Designing a minibinder against 5-hydroxyisourate hydrolase

The target is 5-hydroxyisourate hydrolase from the immigrans group.

Target sequence: MNTRKLSTHVLETSTGKAAPNIKVTVYRLDEIQEWKAIRPGQTNADGRCLLLDHGEFPNGIYKLTFHVGAYFAAKNQTTLYPAIDIIAECNENQNYHIPLLLSPYGYTTYRGT

Starting binder: ETLYEEFLRRMAALGRDDPNLEAVFRALQREIERARRRGDEERTREAEERFRNVMETVFEELREWEEENQ

Co-folded model of the target and the binder:
Amino acid sequence: MNTRKLSTHVLETSTGKAAPNIKVTVYRLDEIQEWKAIRPGQTNADGRCLLLDHGEFPNGIYKLTFHVGAYFAAKNQTTLYPAIDIIAECNENQNYHIPLLLSPYGYTTYRGT
Amino acid sequence: ETLYEEFLRRMAALGRDDPNLEAVFRALQREIERARRRGDEERTREAEERFRNVMETVFEELREWEEENQ
């Protein structure tokens, strides 16, 4: 087991503000190539979410599903994206932070380093 | 210096080249320029504020990442 964390931060570029209350589901790819849901998460008031922490984050391929459709629907906005999936291979002994820059019709993720 | 030029300078200072981030900030800069061409001072100020908020958040996270990983 290691001490590393998996986290995210959602910023809505169309407003320049954090995106709170976005449901984020974490999956891990198993040995038969099936996505196994690990736990639900939700962004806080600052748009941040700690998804996995120490002892709960083995090496593997992970999928983060950001349920942005419901987020924009609550704001009476339409979006092309009911959900956004980001797949990452998390095999190094380091923290993984996978942010999302979000608008109704576009998104970007970027690495820390 | 435009806000976009500041973004590029700060990325270069970190030794980073990220075309996806560049595309995001180019779009934000274009919103500033569009409002400015219309002479809409309030919309220009709002667009500049959006640019600054996104830029400072991104660089704060890049700095935090560096601190956590060495």

Every structure and outcome here comes from computation, and nothing has been measured.

1. Q: Binder Asp18, Asn20 and Asn69 only graze target Tyr110, Thr108 and Gln94/Asn95, respectively. What follows from Asp18 to His, Asn20 to Trp and Asn69 to Pro? A: Computed binding goes down, and the starting design remains the current lead. No reliable pose emerges. Tryptophan may be too bulky, or proline may disturb the end of helix 3.

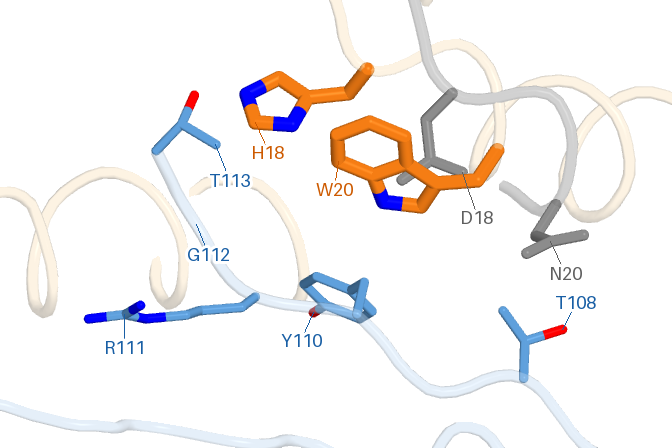
Asn20 to Trp and Asp18 to His near target Thr108 and Tyr110, with old side chains gray, new ones orange and target residues blue. Here and below, any dashes link polar atoms that lie close in one sampled model; the text follows the consensus of the predictions, so the two can differ.

2. Q: Binder Arg50 rests against target Thr15 and Gly16. What about Arg50 to Gly with Asn69 to Ile? A: A predicted loss, with the binder's placement uncertain. Glycine offers no side chain for packing and may loosen helix 3.

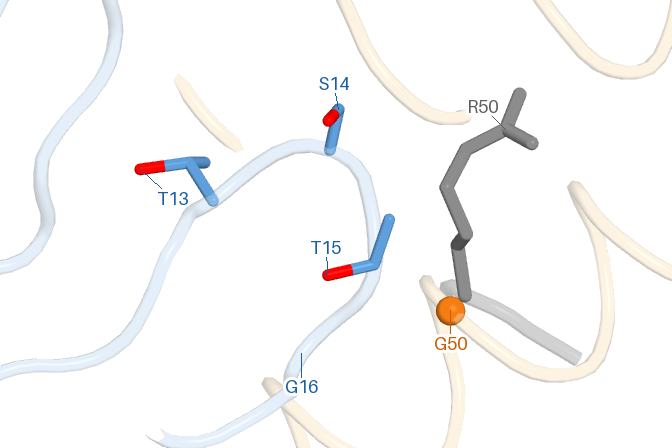
Arg50 to Gly beside target Thr13 to Gly16.

3. Q: Binder Arg16, in a loop, hydrogen-bonds to the backbone of target Arg111 and Gly112. How does Arg16 to Leu fare with Asn20 to Gln and Arg50 to His? A: The modelled interface deteriorates. His50 bonds to the target's Thr15 backbone, but Leu16 merely touches Gly112. Binder Val24 also leaves target Leu101 and Thr108, and Asn53 loses a backbone bond, so the cost may be spread out.

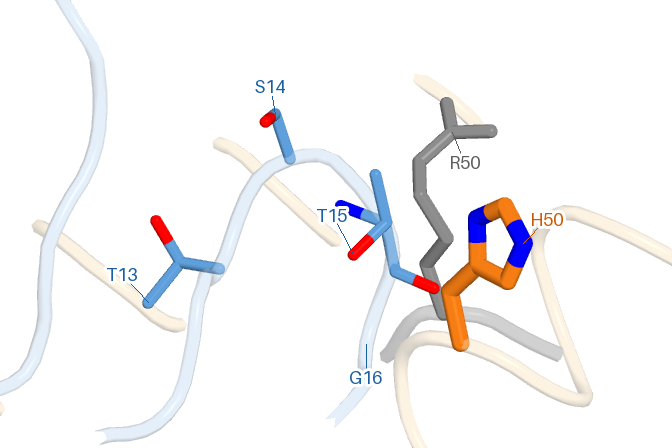
Arg50 to His beside target Thr13 to Gly16.

4. Q: Binder Val24 contacts target Leu101 and Thr108, while Glu61 hydrogen-bonds to target His9 and Tyr110 and pairs with Arg48. What do Val24 to Pro, Glu61 to Val and Asn69 to Ala do? A: Computed binding drops sharply, leaving no dependable pose. Valine cannot replace the acid's polar bonds, and proline probably distorts helix 2.

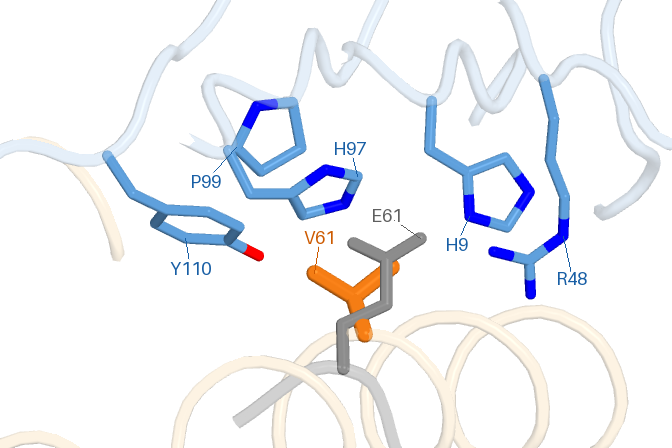
Glu61 to Val near target His9, Arg48 and Tyr110.

5. Q: Binder Asn53 bonds to the backbone of target Gly16, and Glu64 shares target Arg48 with Glu61. What happens with Asn53 to Gln, Glu61 to Thr and Glu64 to Pro? A: A large predicted loss, with no trustworthy placement. Removing both acids from Arg48 and putting proline inside helix 3 are plausible causes.

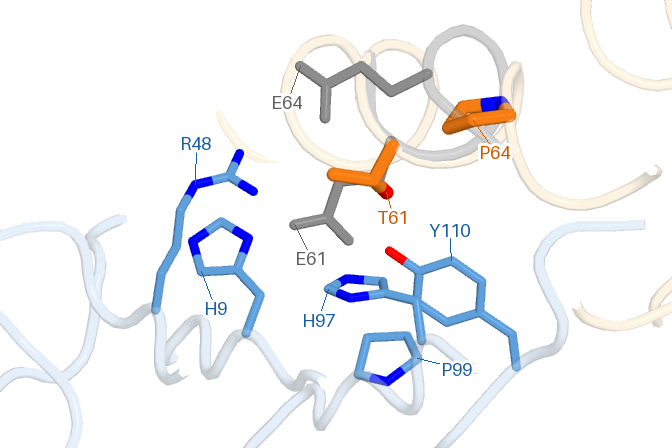
Glu61 to Thr and Glu64 to Pro, laid onto the earlier design's pose near target His9 and Arg48.

6. Q: Binder Val54 lies against target Leu11 and Thr13, and Glu68 brushes Asn95. What is the effect of Val54 to Phe and Glu68 to Ile? A: The pair is predicted to be strongly deleterious, and the pose is unresolved. A rigid aromatic ring may not fit against Leu11.

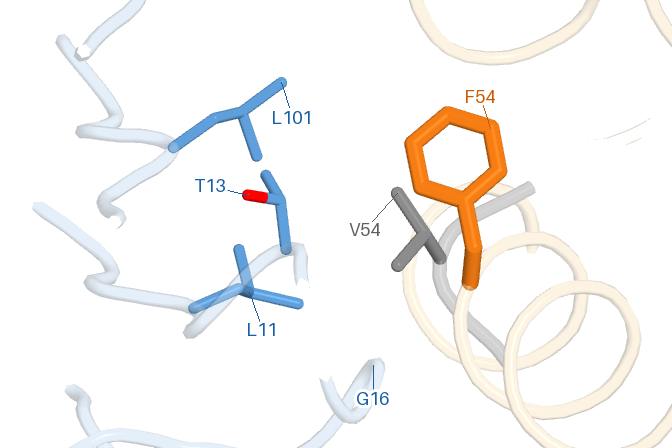
Val54 to Phe near target Leu11, Thr13, Gly16 and Leu101.

7. Q: Binder Trp65 covers target Gly112 and Thr113. How does Trp65 to Glu fare with Asp18 to Leu and Glu61 to Asp? A: Computed binding rises greatly, and this design becomes the current lead. Glu65 forms a salt bridge with target Arg111, Leu18 meets Gly112, and the shorter Asp61 keeps His9 and Arg48, though not Tyr110. Binder Asn20 gains contact with target Thr108 and a bond to the Thr109 backbone, while Arg16 loses its backbone bonds. Better charge matching may contribute, but no substitution is isolated.

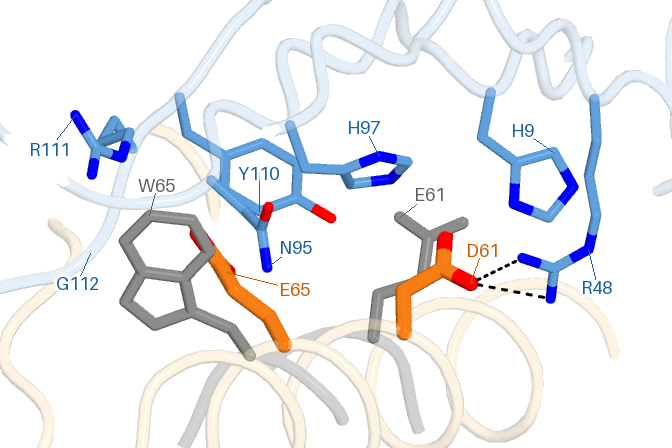
Glu61 to Asp and Trp65 to Glu near target His9, Arg48 and Arg111.

8. Q: Binder Asn20 now engages target Thr108 and Thr109, and Glu64 still pairs with Arg48. What about Asn20 to Phe and Glu64 to Ala? A: The modelled interface deteriorates badly. Phe20 leans on target Tyr110 instead, and Ala64 makes no lasting contact. Ring packing apparently cannot make up for the lost polar interactions.

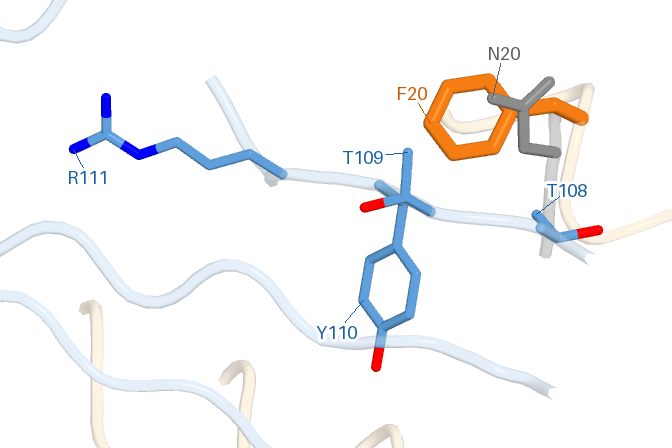
Asn20 to Phe beside target Thr108 to Arg111.

9. Q: Binder Leu18 contacts target Gly112, Leu28 skims Thr13, and Arg50 lies on Thr15 and Gly16. What follows from Leu18 to Met, Leu28 to Lys and Arg50 to His? A: The set is predicted to be neutral, so the current lead stays. Met18 meets target Tyr110, Lys28 bonds to the Thr13 and Ser14 backbone, and His50 to that of Ser14. Lost packing at binder Val24 and Val54 may offset these bonds.

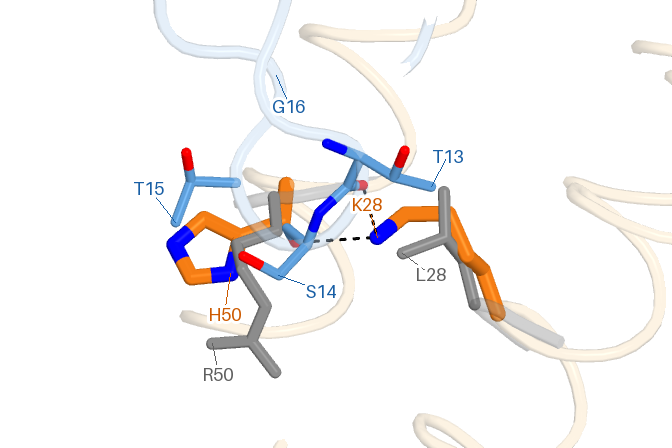
Arg50 to His and Leu28 to Lys beside target Thr13 to Gly16.

10. Q: Binder Leu21 sits against target Tyr110, and Glu65 pairs with Arg111. What do Leu21 to Glu and Glu65 to Lys do? A: Computed binding falls steeply, and no reliable pose remains. Glu21 puts charge into a hydrophobic contact, and Lys65 would be expected to repel Arg111.

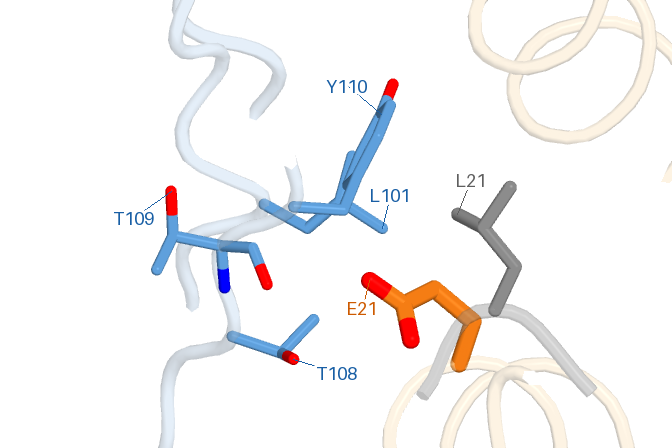
Leu21 to Glu near target Leu101 and Thr108 to Tyr110.

11. Q: Binder Arg50 and Asn53 both touch target Gly16. How do Arg50 to Tyr and Asn53 to Leu fare? A: The design is predicted to bind much more weakly, with its placement uncertain. Tyrosine may crowd this turn of the target, and leucine's side chain cannot hydrogen-bond to its backbone.

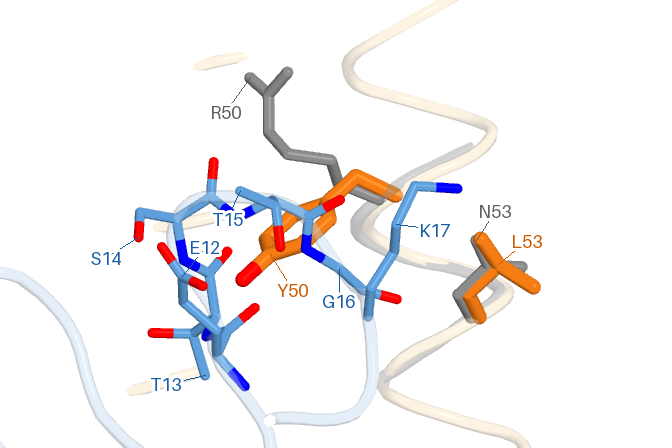
Arg50 to Tyr and Asn53 to Leu, laid onto the earlier design's pose beside target Glu12 to Lys17.

12. Q: Binder Ala27 has no lasting target contact, while Val54 touches target Leu11, Thr13 and Gly16. What happens with Ala27 to Glu and Val54 to Leu? A: A predicted gain, and this becomes the current lead. Leu54 keeps the same partners, Glu27 finds none, and binder Leu18 adds target Tyr110. Flexible leucine may fill the space better than valine without phenylalanine's bulk, though Glu27 could help indirectly.

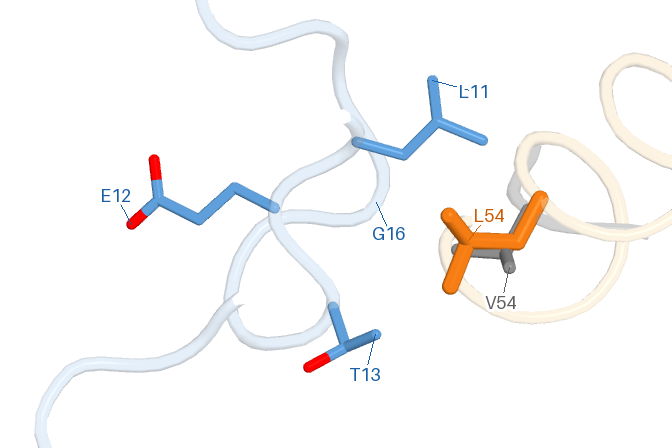
Val54 to Leu near target Leu11, Thr13 and Gly16.

13. Q: Binder Val24 contacts target Leu101 and Thr108, and Arg50 contacts Thr15 and Gly16. What about Val24 to Ala and Arg50 to Val? A: Computed binding is essentially unchanged, and neither substitution is kept. Ala24 retains target Thr108, and Val50 settles on Ser14 and Thr15. Both positions seem to tolerate a smaller side chain that still packs.

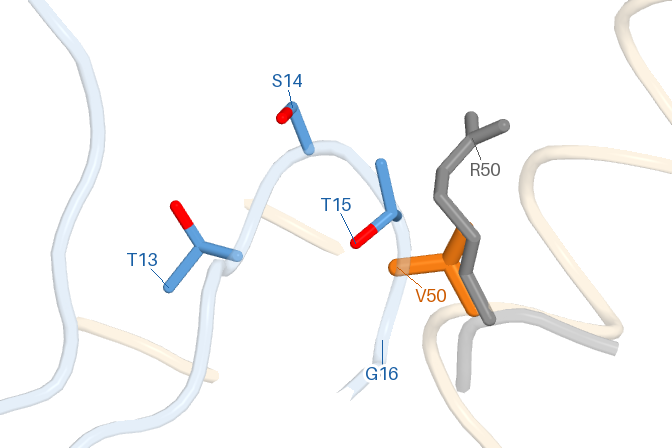
Arg50 to Val beside target Thr13 to Gly16.

14. Q: Binder Leu18 lies along target Tyr110 to Gly112, Leu28 skims Thr13, and Thr57 touches Leu11. What follows from Leu18 to Gln, Leu28 to His and Thr57 to Val? A: A large predicted loss. Gln18 trades its packing for a bond to the target's Arg111 backbone, while His28 and Val57 keep the old partners. Binder Val24 leaves target Leu101. Reduced hydrophobic contact may be responsible.

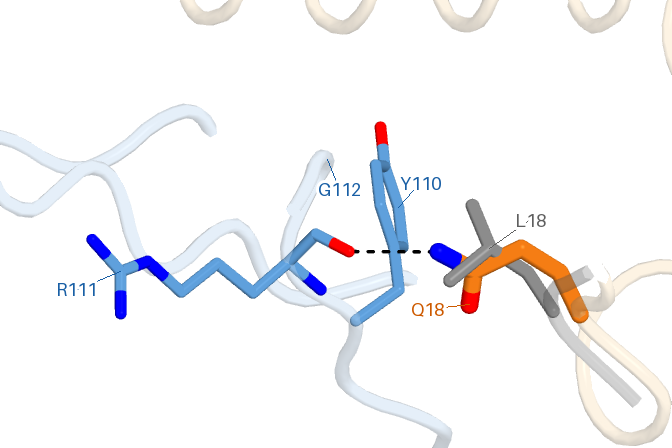
Leu18 to Gln beside target Tyr110, Arg111 and Gly112.

15. Q: Binder Arg16 now only grazes target Gly112, Glu31 has no steady partner, and Thr57 touches Leu11. How do Arg16 to Leu, Glu31 to Gln and Thr57 to Gln fare? A: The modelled interface improves, and all three enter the current lead. Gln57 reaches target His9 as well as Leu11, while Leu16 and Gln31 add no contacts. That longer reach may explain the gain, which comes despite binder Glu64 losing target Arg48 and Leu18 losing Tyr110. Unlike in design 3, Arg16 has no backbone bonds to give up.

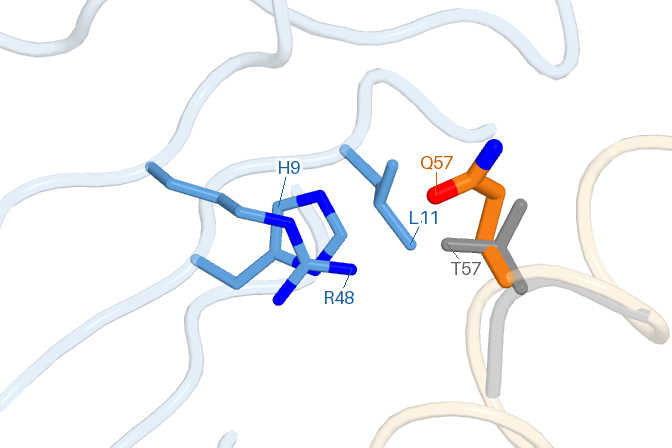
Thr57 to Gln near target His9, Leu11 and Arg48.

16. Q: Binder Ile32 and Arg37, in helix 2, make no lasting target contact. What do Ile32 to Val and Arg37 to Ala do? A: They are predicted to be neutral and are not carried forward. Both remain off the interface, which probably explains the result.

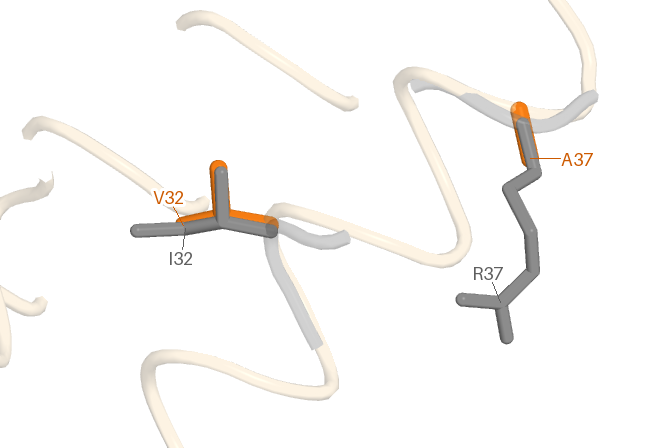
Ile32 to Val and Arg37 to Ala, with no target residue close enough to draw.

17. Q: Binder Asn53 brushes target Gly16, Gln57 spans His9 and Leu11, and Asn69 bonds to the Asn95 backbone. What about Asn53 to His, Gln57 to Val and Asn69 to Tyr? A: Computed binding goes far down. His53 bonds to the target's Gly16 backbone and Tyr69 to Asn93, but Val57 loses His9. Packing also thins at binder Leu18, Val24 and Leu54, suggesting that bonds at the rim do not compensate for a looser centre.

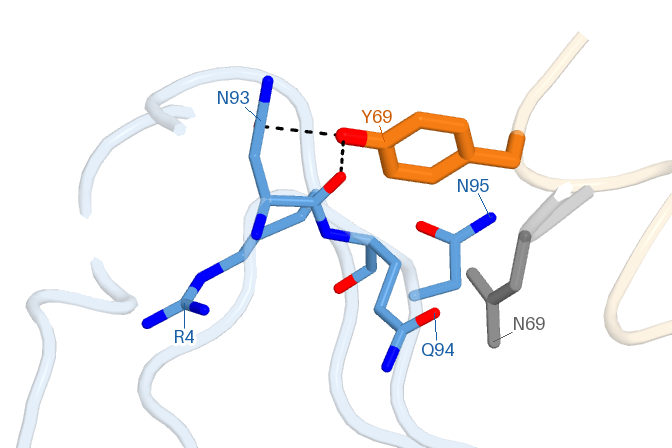
Asn69 to Tyr near target Asn93 to Asn95, with the old binder laid onto the new pose.

18. Q: Binder Val58 lightly touches target Leu11 and Tyr110. What happens with Val58 to Gln, Gln57 to Thr and Asn69 to Thr? A: The design is predicted to bind far more weakly and is set aside. Gln58 bonds to target Tyr110, but Thr57 loses His9 and Thr69 loses Asn95. Binder Glu65 also parts from target Arg111, although Glu64 regains Arg48. These losses probably outweigh the new interactions.

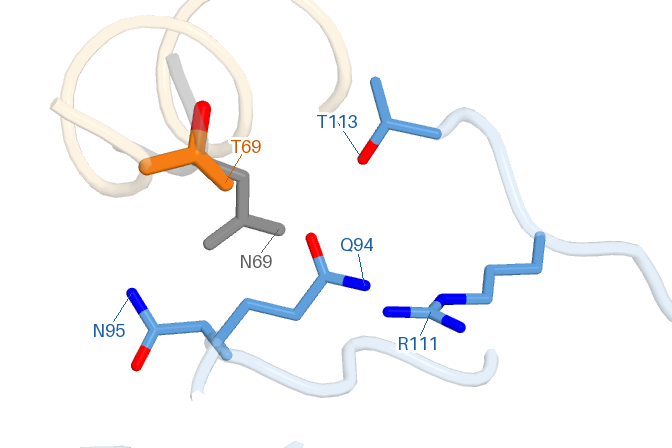
Asn69 to Thr near target Gln94, Asn95, Arg111 and Thr113.

Design 15 is the best overall, combining the substitutions of designs 7, 12 and 15. Its interface is confidently modelled, and it is predicted to bind far more tightly than the start.

Final binder: ETLYEEFLRRMAALGLDLPNLEAVFRELQRQIERARRRGDEERTREAEERFRNLMEQVFEDLREEEEENQ

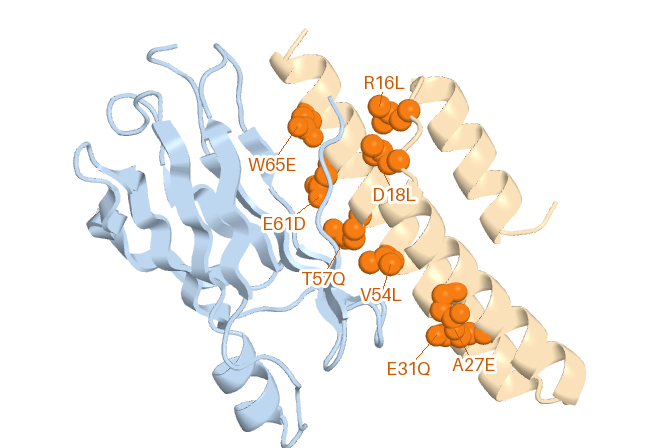
The whole final complex, with the target pale blue, the binder pale orange and side chains that differ from the start as orange spheres.

For this target, the predictions favor aliphatic packing flanked by well-placed polar groups, though most evidence comes from combined substitutions. On binder helix 3, they favor leucine at 54 against target Leu11 and Thr13, and glutamine at 57 reaching His9. Acids suit binder positions 61 and 65: Asp61 meets target His9 and Arg48, and Glu65 meets Arg111. Binder Glu60 also pairs with target Arg48, while Glu68 and Asn69 bond to Asn95.

In the binder's loop and helix 2, the predictions favor hydrophobic side chains at 18, 21 and 24, facing target Arg111, Tyr110 and Leu101/Thr108, respectively, with asparagine at 20 bonding to the Thr109 backbone. Binder position 50 appears more tolerant, accepting arginine, histidine or valine.

They disfavor helical prolines, large aromatics at binder positions 20, 50 and 54, charge at 21, removal of the acid at 61, a positive charge at 65, and trading central packing for hydrogen bonds at the rim.